# Antibody Fv variants against an Ancylobacter tail assembly chaperone

The target was a tail assembly chaperone from Ancylobacter, with the sequence: MPIMDQLHTAQAATIPMVRVRHGSVVFDIDSLDEALAFATAHPHPGGAYEEMLRLLRGATDPEDVAEAGHAFQWWAEATNLVAGPVRC

The starting Fv, numbered sequentially along each chain, was: VH: QVQLVQSGAEVKKPGASVKVSCKAFGYTFAISTLHWVRQAPGQGLEWVGWIFPGIGKTNYAQKFQGRVTMTRDTSISTAYMELSRLRSDDTAVYYCARRQSIGRSDSIWGQGTMVTVSS VL: DIQMTQSPSSVSASVGDRVTIACRASESVSNKLNWYQQRPGKAPQLLIYAASTLQSGVPSRFSGSGSGTDFTLTINSLQPEDFATYYCQQGQTSRRTFGGGTKLEIK

All complexes described here were modelled, and the binding outcomes drawn from them are predictions rather than measurements.

## CDR-L1 and the target loop around Asp61

Relative to the starting design, which served as the initial template, light-chain Lys32Tyr made the predicted interaction with the target much stronger. The lysine had rested against target Asp61 without forming a salt bridge. The tyrosine kept that contact and extended it to target Pro62, while heavy-chain Arg99 gained a salt bridge to Asp61. Aromatic rings sit well against proline, and removing the lysine may also have left the aspartate more available to the arginine. This variant became the template.

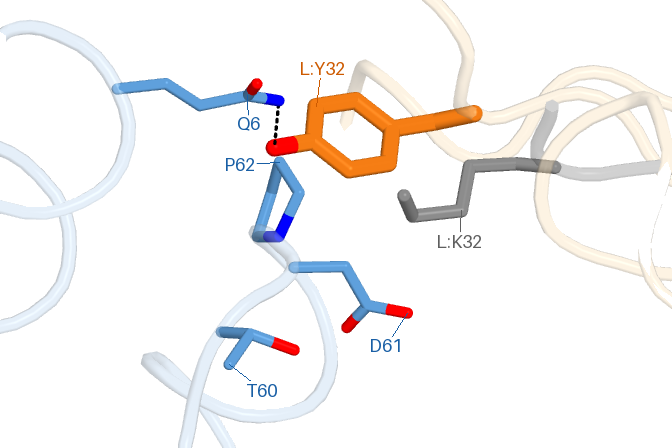
Light-chain Lys32Tyr, with the old side chain in gray, the new one in orange, and target residues including Thr60, Asp61 and Pro62 in blue. The close-ups each come from a single predicted structure, whose polar contacts are dashed; only those that persist from model to model count as bonds in the text.

## The heavy-chain loops along the target helix from Pro62 to Glu77

In the heavy-chain Gly54Trp variant, predicted recognition of the target was much poorer. The glycine had only grazed target Trp74, and with tryptophan in its place the complex could not be modelled with confidence. This turn of CDR-H2 may lack room for a large side chain, or may need a backbone conformation that glycine adopts most easily. The template was kept.

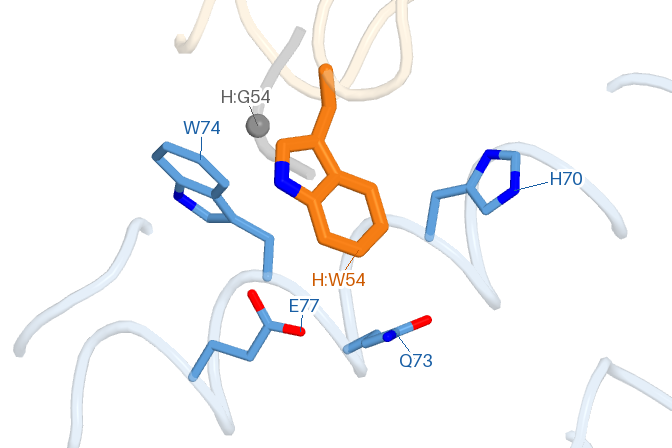
Heavy-chain Gly54Trp, shown with target His70, Gln73, Trp74 and Glu77.

For heavy-chain Thr33Arg/Ile102Gly, the prediction was much worse binding. Thr33 had hydrogen-bonded to target Glu67 through both its backbone and its side chain. Arginine retained the backbone bond and formed a salt bridge with target Glu63, but lost the side-chain bond. At position 102, the isoleucine's packing against target Gly58 gave way to faint contact with Leu55 and Gly58. The new charge pair may have been a poor substitute for a short, well-placed hydroxyl, although the arginine was not tested alone. The variant was set aside.

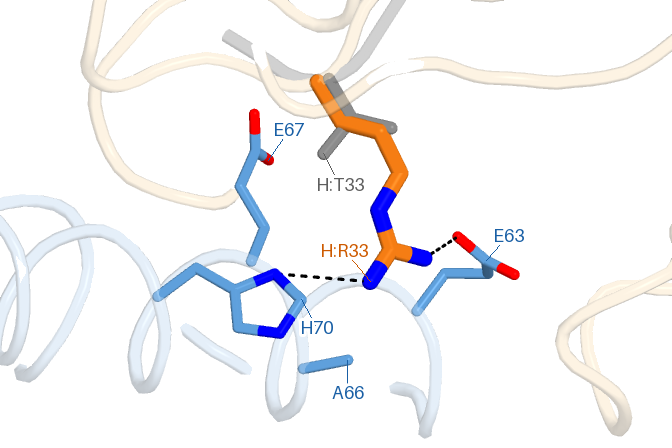
Heavy-chain Thr33Arg, shown with target Glu63, Ala66, Glu67 and His70.

Compared with the template, heavy-chain Phe52Leu made the computed interaction far weaker. The phenylalanine had lain across target Glu67, His70 and Ala71, whereas the leucine variant yielded no reliable binding geometry. Since leucine is also hydrophobic, the result suggested that this stretch of helix called for the breadth and flatness of a ring. Phe52 was retained.

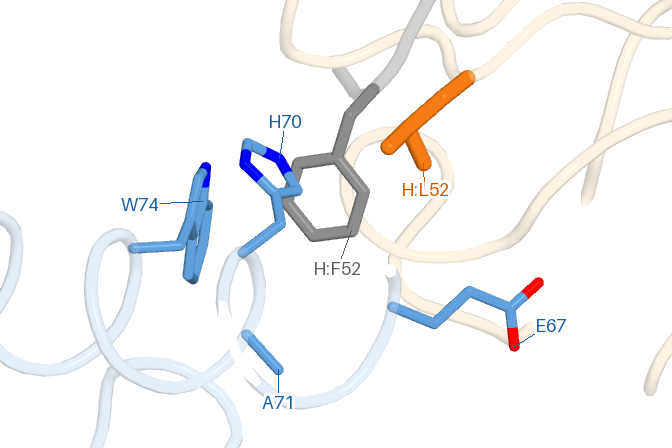
Heavy-chain Phe52Leu beside target Glu67, His70, Ala71 and Trp74.

## CDR-H3, the light chain and the acidic patch

In the variant combining heavy-chain Arg99Glu with light-chain Gly91His, modelled recognition was much poorer. Arg99 had formed salt bridges with target Asp61, Glu63 and Asp64, while Gly91 had only brushed target Pro62. The variant could not be placed on the target with confidence. A glutamate facing this acidic patch would be expected to repel it, though crowding by the histidine could also have contributed. Neither replacement was kept.

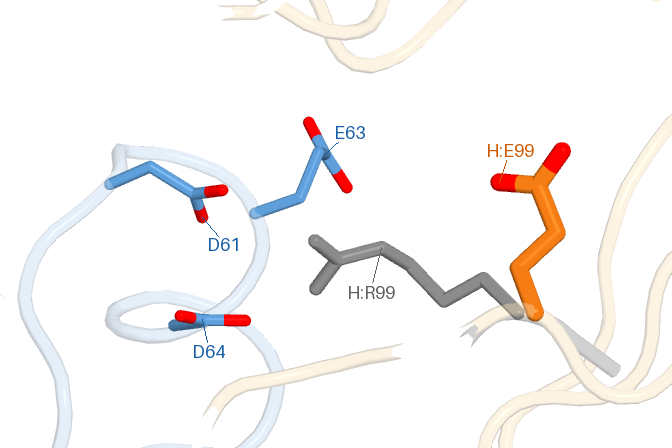
Heavy-chain Arg99Glu, shown with target Asp61, Glu63 and Asp64.

The prediction for heavy-chain Gln100Lys/Ile102Gly was better binding. Position 102 gave up its side-chain contact with target Gly58 and instead made a backbone hydrogen bond to target Asp64. Heavy-chain Arg104 also settled against target Leu55, while light-chain Arg96 lost its packing against target Glu63. Neither residue at position 100 contacted the target consistently. Glycine may have let the loop approach more closely, and lysine may have added attraction to an acidic surface, but their shares could not be separated. Both entered the template. The result also cast suspicion on Thr33Arg in the earlier pairing with Ile102Gly.

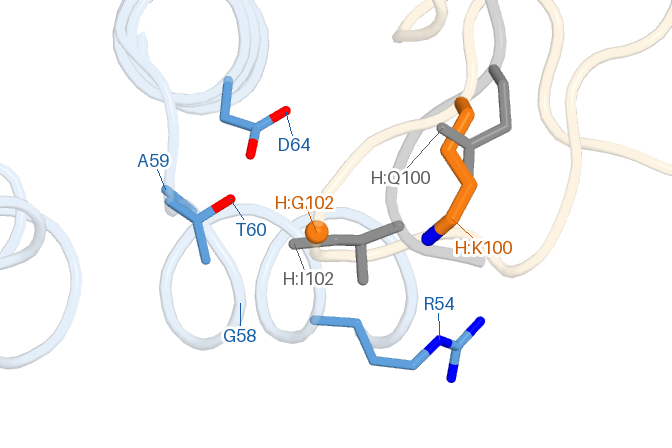
Heavy-chain Gln100Lys/Ile102Gly, shown with target Arg54, Gly58, Ala59, Thr60 and Asp64.

Relative to this new template, light-chain Tyr32Thr weakened the predicted interaction. Threonine still met target Asp61 but no longer reached Pro62. Like the original lysine, it offered no ring to the proline, which supported the view that this contact accounted for part of tyrosine's advantage. Tyr32 stayed.

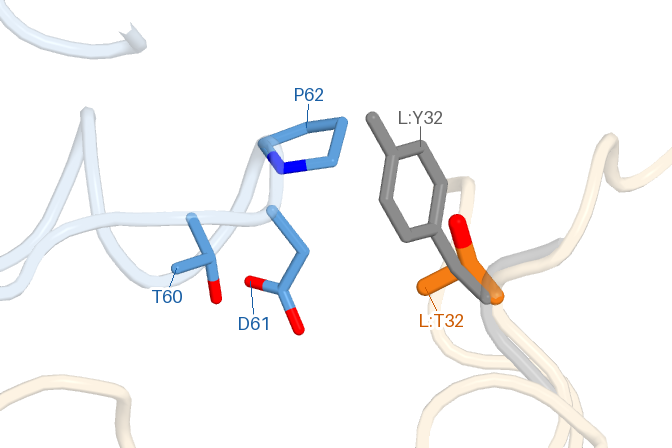
Light-chain Tyr32Thr beside target Thr60, Asp61 and Pro62.

## The margins of the site in CDR-H2, CDR-H3 and CDR-L3

With heavy-chain Ile55Trp/Gly102Lys, recognition was computed to be much poorer. Tryptophan kept the isoleucine's contacts with target His70, Gln73 and Trp74, and added packing and a hydrogen bond to Glu77. Lysine lay against target Gly58 and Thr60, but the backbone bond to Asp64 was gone. Elsewhere, heavy-chain Ile31 traded target Met52 and Leu55 for Ala48, and heavy-chain Thr33 lost its side-chain bond to target Glu67. The larger residues thus appeared to gain peripheral contacts at the expense of central ones. The template was unchanged.

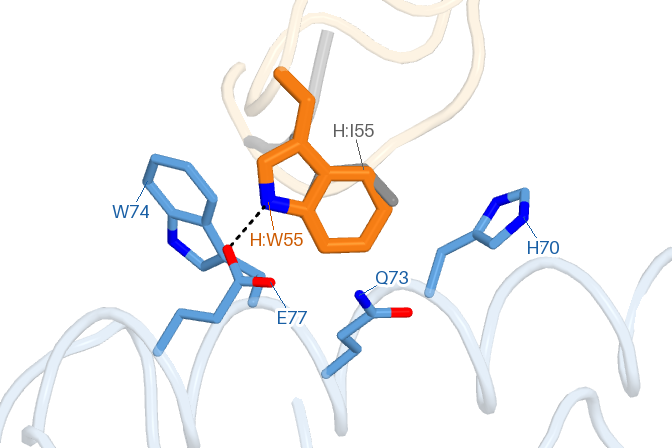
Heavy-chain Ile55Trp, shown with target His70, Gln73, Trp74 and Glu77.

For heavy-chain Gly103Leu together with light-chain Ser94Thr, the expected result was better binding. Leu103 remained, like the glycine, in only marginal contact with target Arg54 and Gly58. Thr94 fitted against target Glu63, which the serine had scarcely reached, and light-chain Arg96 regained its packing there. Against this, the heavy chain lost the hydrogen bonds from His35 to target Glu63 and from Gly102 to target Asp64, along with the salt bridge from Arg104 to target Glu51. Threonine's extra methyl group may have improved the fit, but such mixed changes did not fully explain the gain. Both replacements were carried forward.

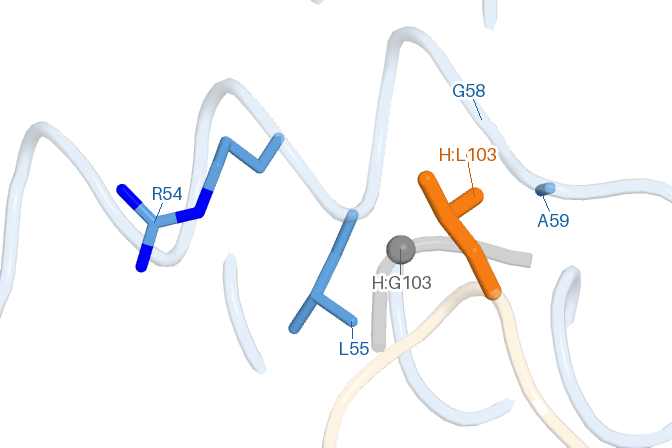
Heavy-chain Gly103Leu, shown with target Arg54, Leu55, Gly58 and Ala59.

Against that template, heavy-chain Ile55Met with light-chain Gln89Leu made the modelled interaction weaker. Methionine met the same target residues as isoleucine: His70, Gln73 and Trp74. Leu89 lost the glutamine's slight contact with target Glu63, which also parted from light-chain Thr94 and recovered its hydrogen bond with heavy-chain His35. Either methionine's greater flexibility or the rearrangement around Glu63 could have been responsible, and neither replacement was adopted.

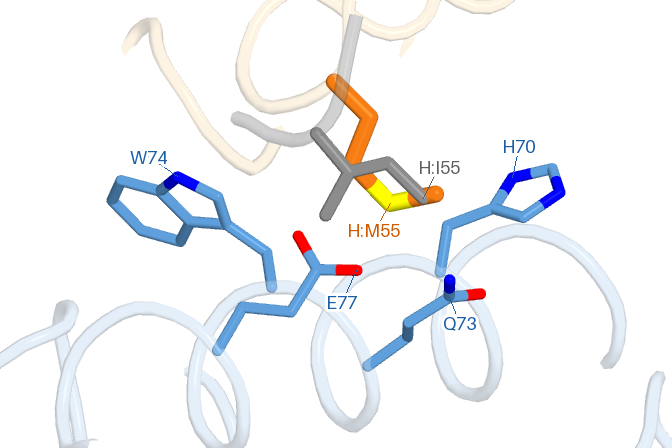
Heavy-chain Ile55Met beside target His70, Gln73, Trp74 and Glu77.

## CDR-H1 and CDR-H3 across the two target helices

In the heavy-chain Ser32Tyr/Arg99Lys variant, predicted recognition was about the same. Whereas the serine had only skimmed target Glu67, tyrosine lay against Glu51, Leu55 and Glu67 and hydrogen-bonded to Glu51. Lysine preserved the salt bridges to target Asp61 and Asp64, but not that to Glu63. Target Glu67 also lost its side-chain bond with heavy-chain Thr33 and its contact with heavy-chain Phe52. Gains and losses may have cancelled, and the template was left as it was.

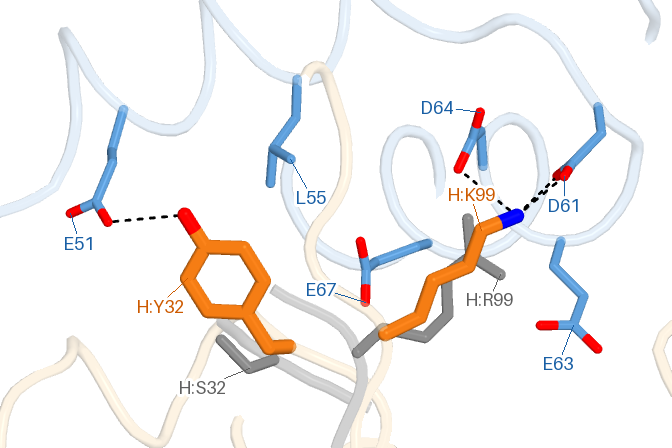
Heavy-chain Ser32Tyr/Arg99Lys, shown with target Glu51, Leu55, Asp61, Glu63, Asp64 and Glu67.

For heavy-chain Ile31Leu/Leu103Gly, the prediction was essentially no change. Leu31 occupied much the same site as isoleucine, among target Glu51, Ala71 and Trp74, and touched Met52 in place of Leu55. The restored Gly103 stayed at the fringe of target Arg54 and Gly58. Unless the two effects offset each other, position 31 accepted either aliphatic residue and the side chain at 103 mattered little. The template kept Ile31 and Leu103.

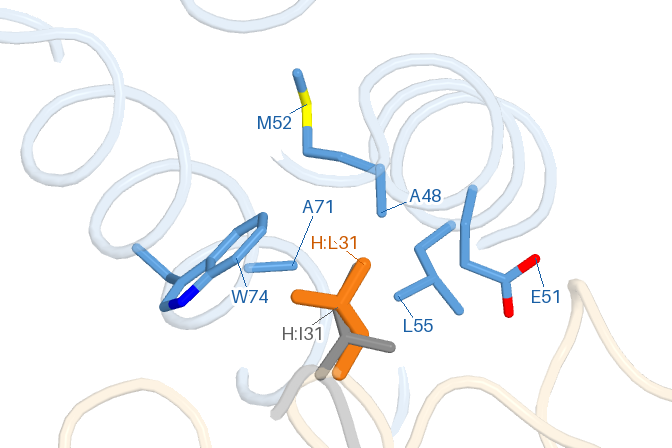
Heavy-chain Ile31Leu among target Ala48, Glu51, Met52, Leu55, Ala71 and Trp74.

## CDR-H2 and the target surface around His70 and Trp74

Relative to the template, heavy-chain Gly54Leu/Ile55Val made the predicted interaction much weaker. The Fv shifted on the target, with Leu54 lodged against Ala48 and Ala71, and the shorter Val55 holding Trp74 but not His70 or Gln73. In CDR-H1, Thr28 lost its hydrogen bond to target Glu51, Ala30 left target Trp74, and Ile31 left target Ala71. The leucine seemed to compete for the surface used by CDR-H1, in keeping with the result for tryptophan at position 54, although valine may have added to the loss. The variant was not retained.

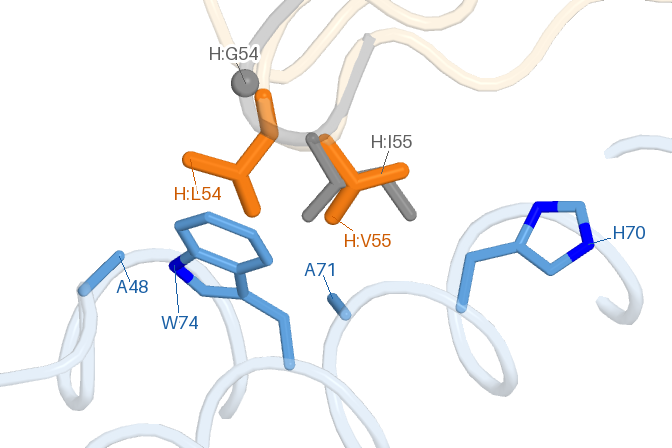
Heavy-chain Gly54Leu/Ile55Val with target Ala48, His70, Ala71 and Trp74, the template being superimposed on the variant's pose.

In the heavy-chain Phe52Thr/Leu103Thr variant, computed recognition was far poorer. Thr52 reached target His70 but not Glu67 or Ala71, while Thr103 made closer contact with target Arg54 and Gly58. Heavy-chain Thr33 lost its side-chain bond to Glu67, and target Glu63 exchanged its contact with light-chain Thr94 for a hydrogen bond to heavy-chain His35. Given the effect of Phe52Leu alone, removal of the ring was the more plausible cause. The template stood.

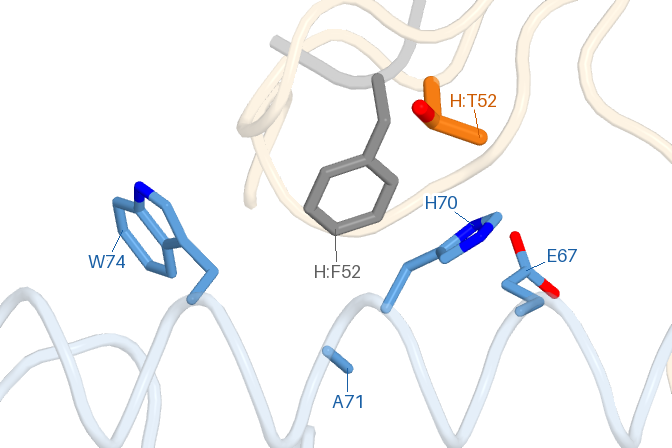
Heavy-chain Phe52Thr, shown with target Glu67, His70, Ala71 and Trp74.

The expectation for heavy-chain Gly54Met/Arg99Tyr was much worse binding. Met54 settled against target Ala48 and Ala71, as leucine had, and the Fv again shifted and lost the same CDR-H1 contacts. The uncharged Tyr99 gave up the arginine's salt bridges and hardly reached target Glu63. New heavy-chain contacts, from Thr33 and His35 to target Glu63 and from Ser101 to target Asp64, evidently did not compensate. Both replacements were plausible liabilities, and neither was kept.

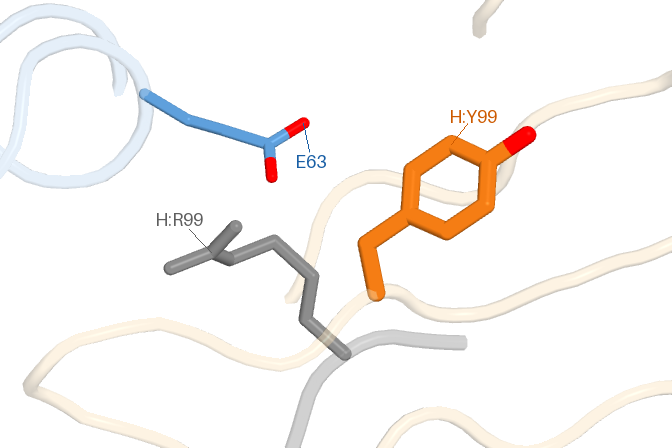
Heavy-chain Arg99Tyr with target Glu63, the template being superimposed on the variant's pose.

Compared with the template, heavy-chain Trp50Ile/Phe52Ile made the predicted interaction far weaker. Both rings had lain against target His70, with Phe52 also covering Glu67 and Ala71, and without them no dependable model of the complex emerged. This agreed with the other replacements of Phe52, but left the separate importance of Trp50 unresolved. The template was retained.

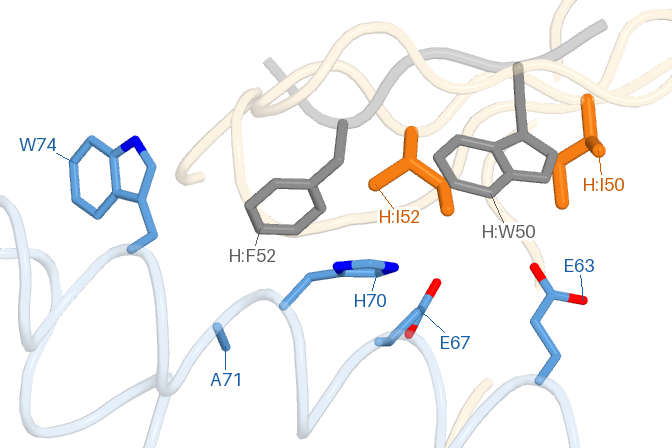
Heavy-chain Trp50Ile/Phe52Ile, shown with target Glu63, Glu67, His70, Ala71 and Trp74.

## The interface as a whole

The best design overall carried heavy-chain Gln100Lys/Ile102Gly/Gly103Leu and light-chain Lys32Tyr/Ser94Thr. It was predicted to bind much better than the starting design, and its interface was modelled with confidence.

Its sequence was: VH: QVQLVQSGAEVKKPGASVKVSCKAFGYTFAISTLHWVRQAPGQGLEWVGWIFPGIGKTNYAQKFQGRVTMTRDTSISTAYMELSRLRSDDTAVYYCARRKSGLRSDSIWGQGTMVTVSS VL: DIQMTQSPSSVSASVGDRVTIACRASESVSNYLNWYQQRPGKAPQLLIYAASTLQSGVPSRFSGSGSGTDFTLTINSLQPEDFATYYCQQGQTTRRTFGGGTKLEIK

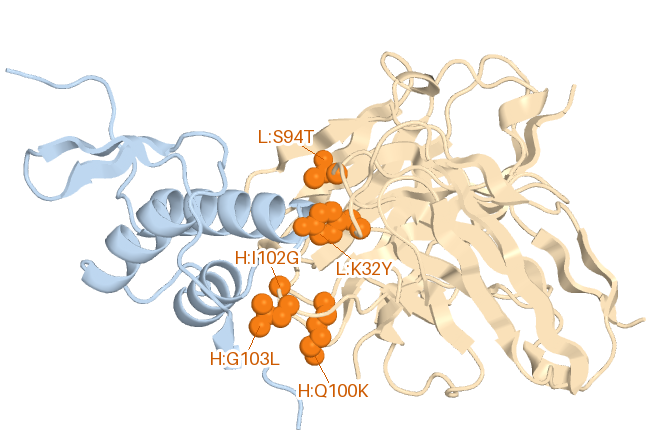
The final complex, with the target in pale blue, the binder in pale orange, and side chains that differ from the starting design as orange spheres.

The predictions favored a binder that met the target's acidic patch with positive charge and the adjoining helical surface with aromatic and aliphatic side chains. At the patch, heavy-chain Arg99 paired with target Asp61, Glu63 and Asp64, and light-chain Arg96 with Glu63. Lysine at heavy-chain 99 was tolerated in the one combination tried. Light-chain Tyr32, against target Asp61 and Pro62, gave the only gain traceable to a single replacement. Heavy-chain Lys100 with Gly102, and heavy-chain Leu103 with light-chain Thr94, were favored as pairs.

Along the helices, the preferred heavy chain had an aromatic ring at 52, flanked by Trp50 and Ile55 around target His70. It also had isoleucine or leucine at 31, glycine at 54, and a threonine at 33 hydrogen-bonded to target Glu67. The predictions argued against a bulky side chain at heavy-chain 54, loss of the ring at 52 and loss of the positive charge at 99. They also gave no advantage to variants that added contacts at the margins while loosening the hold on target Glu67.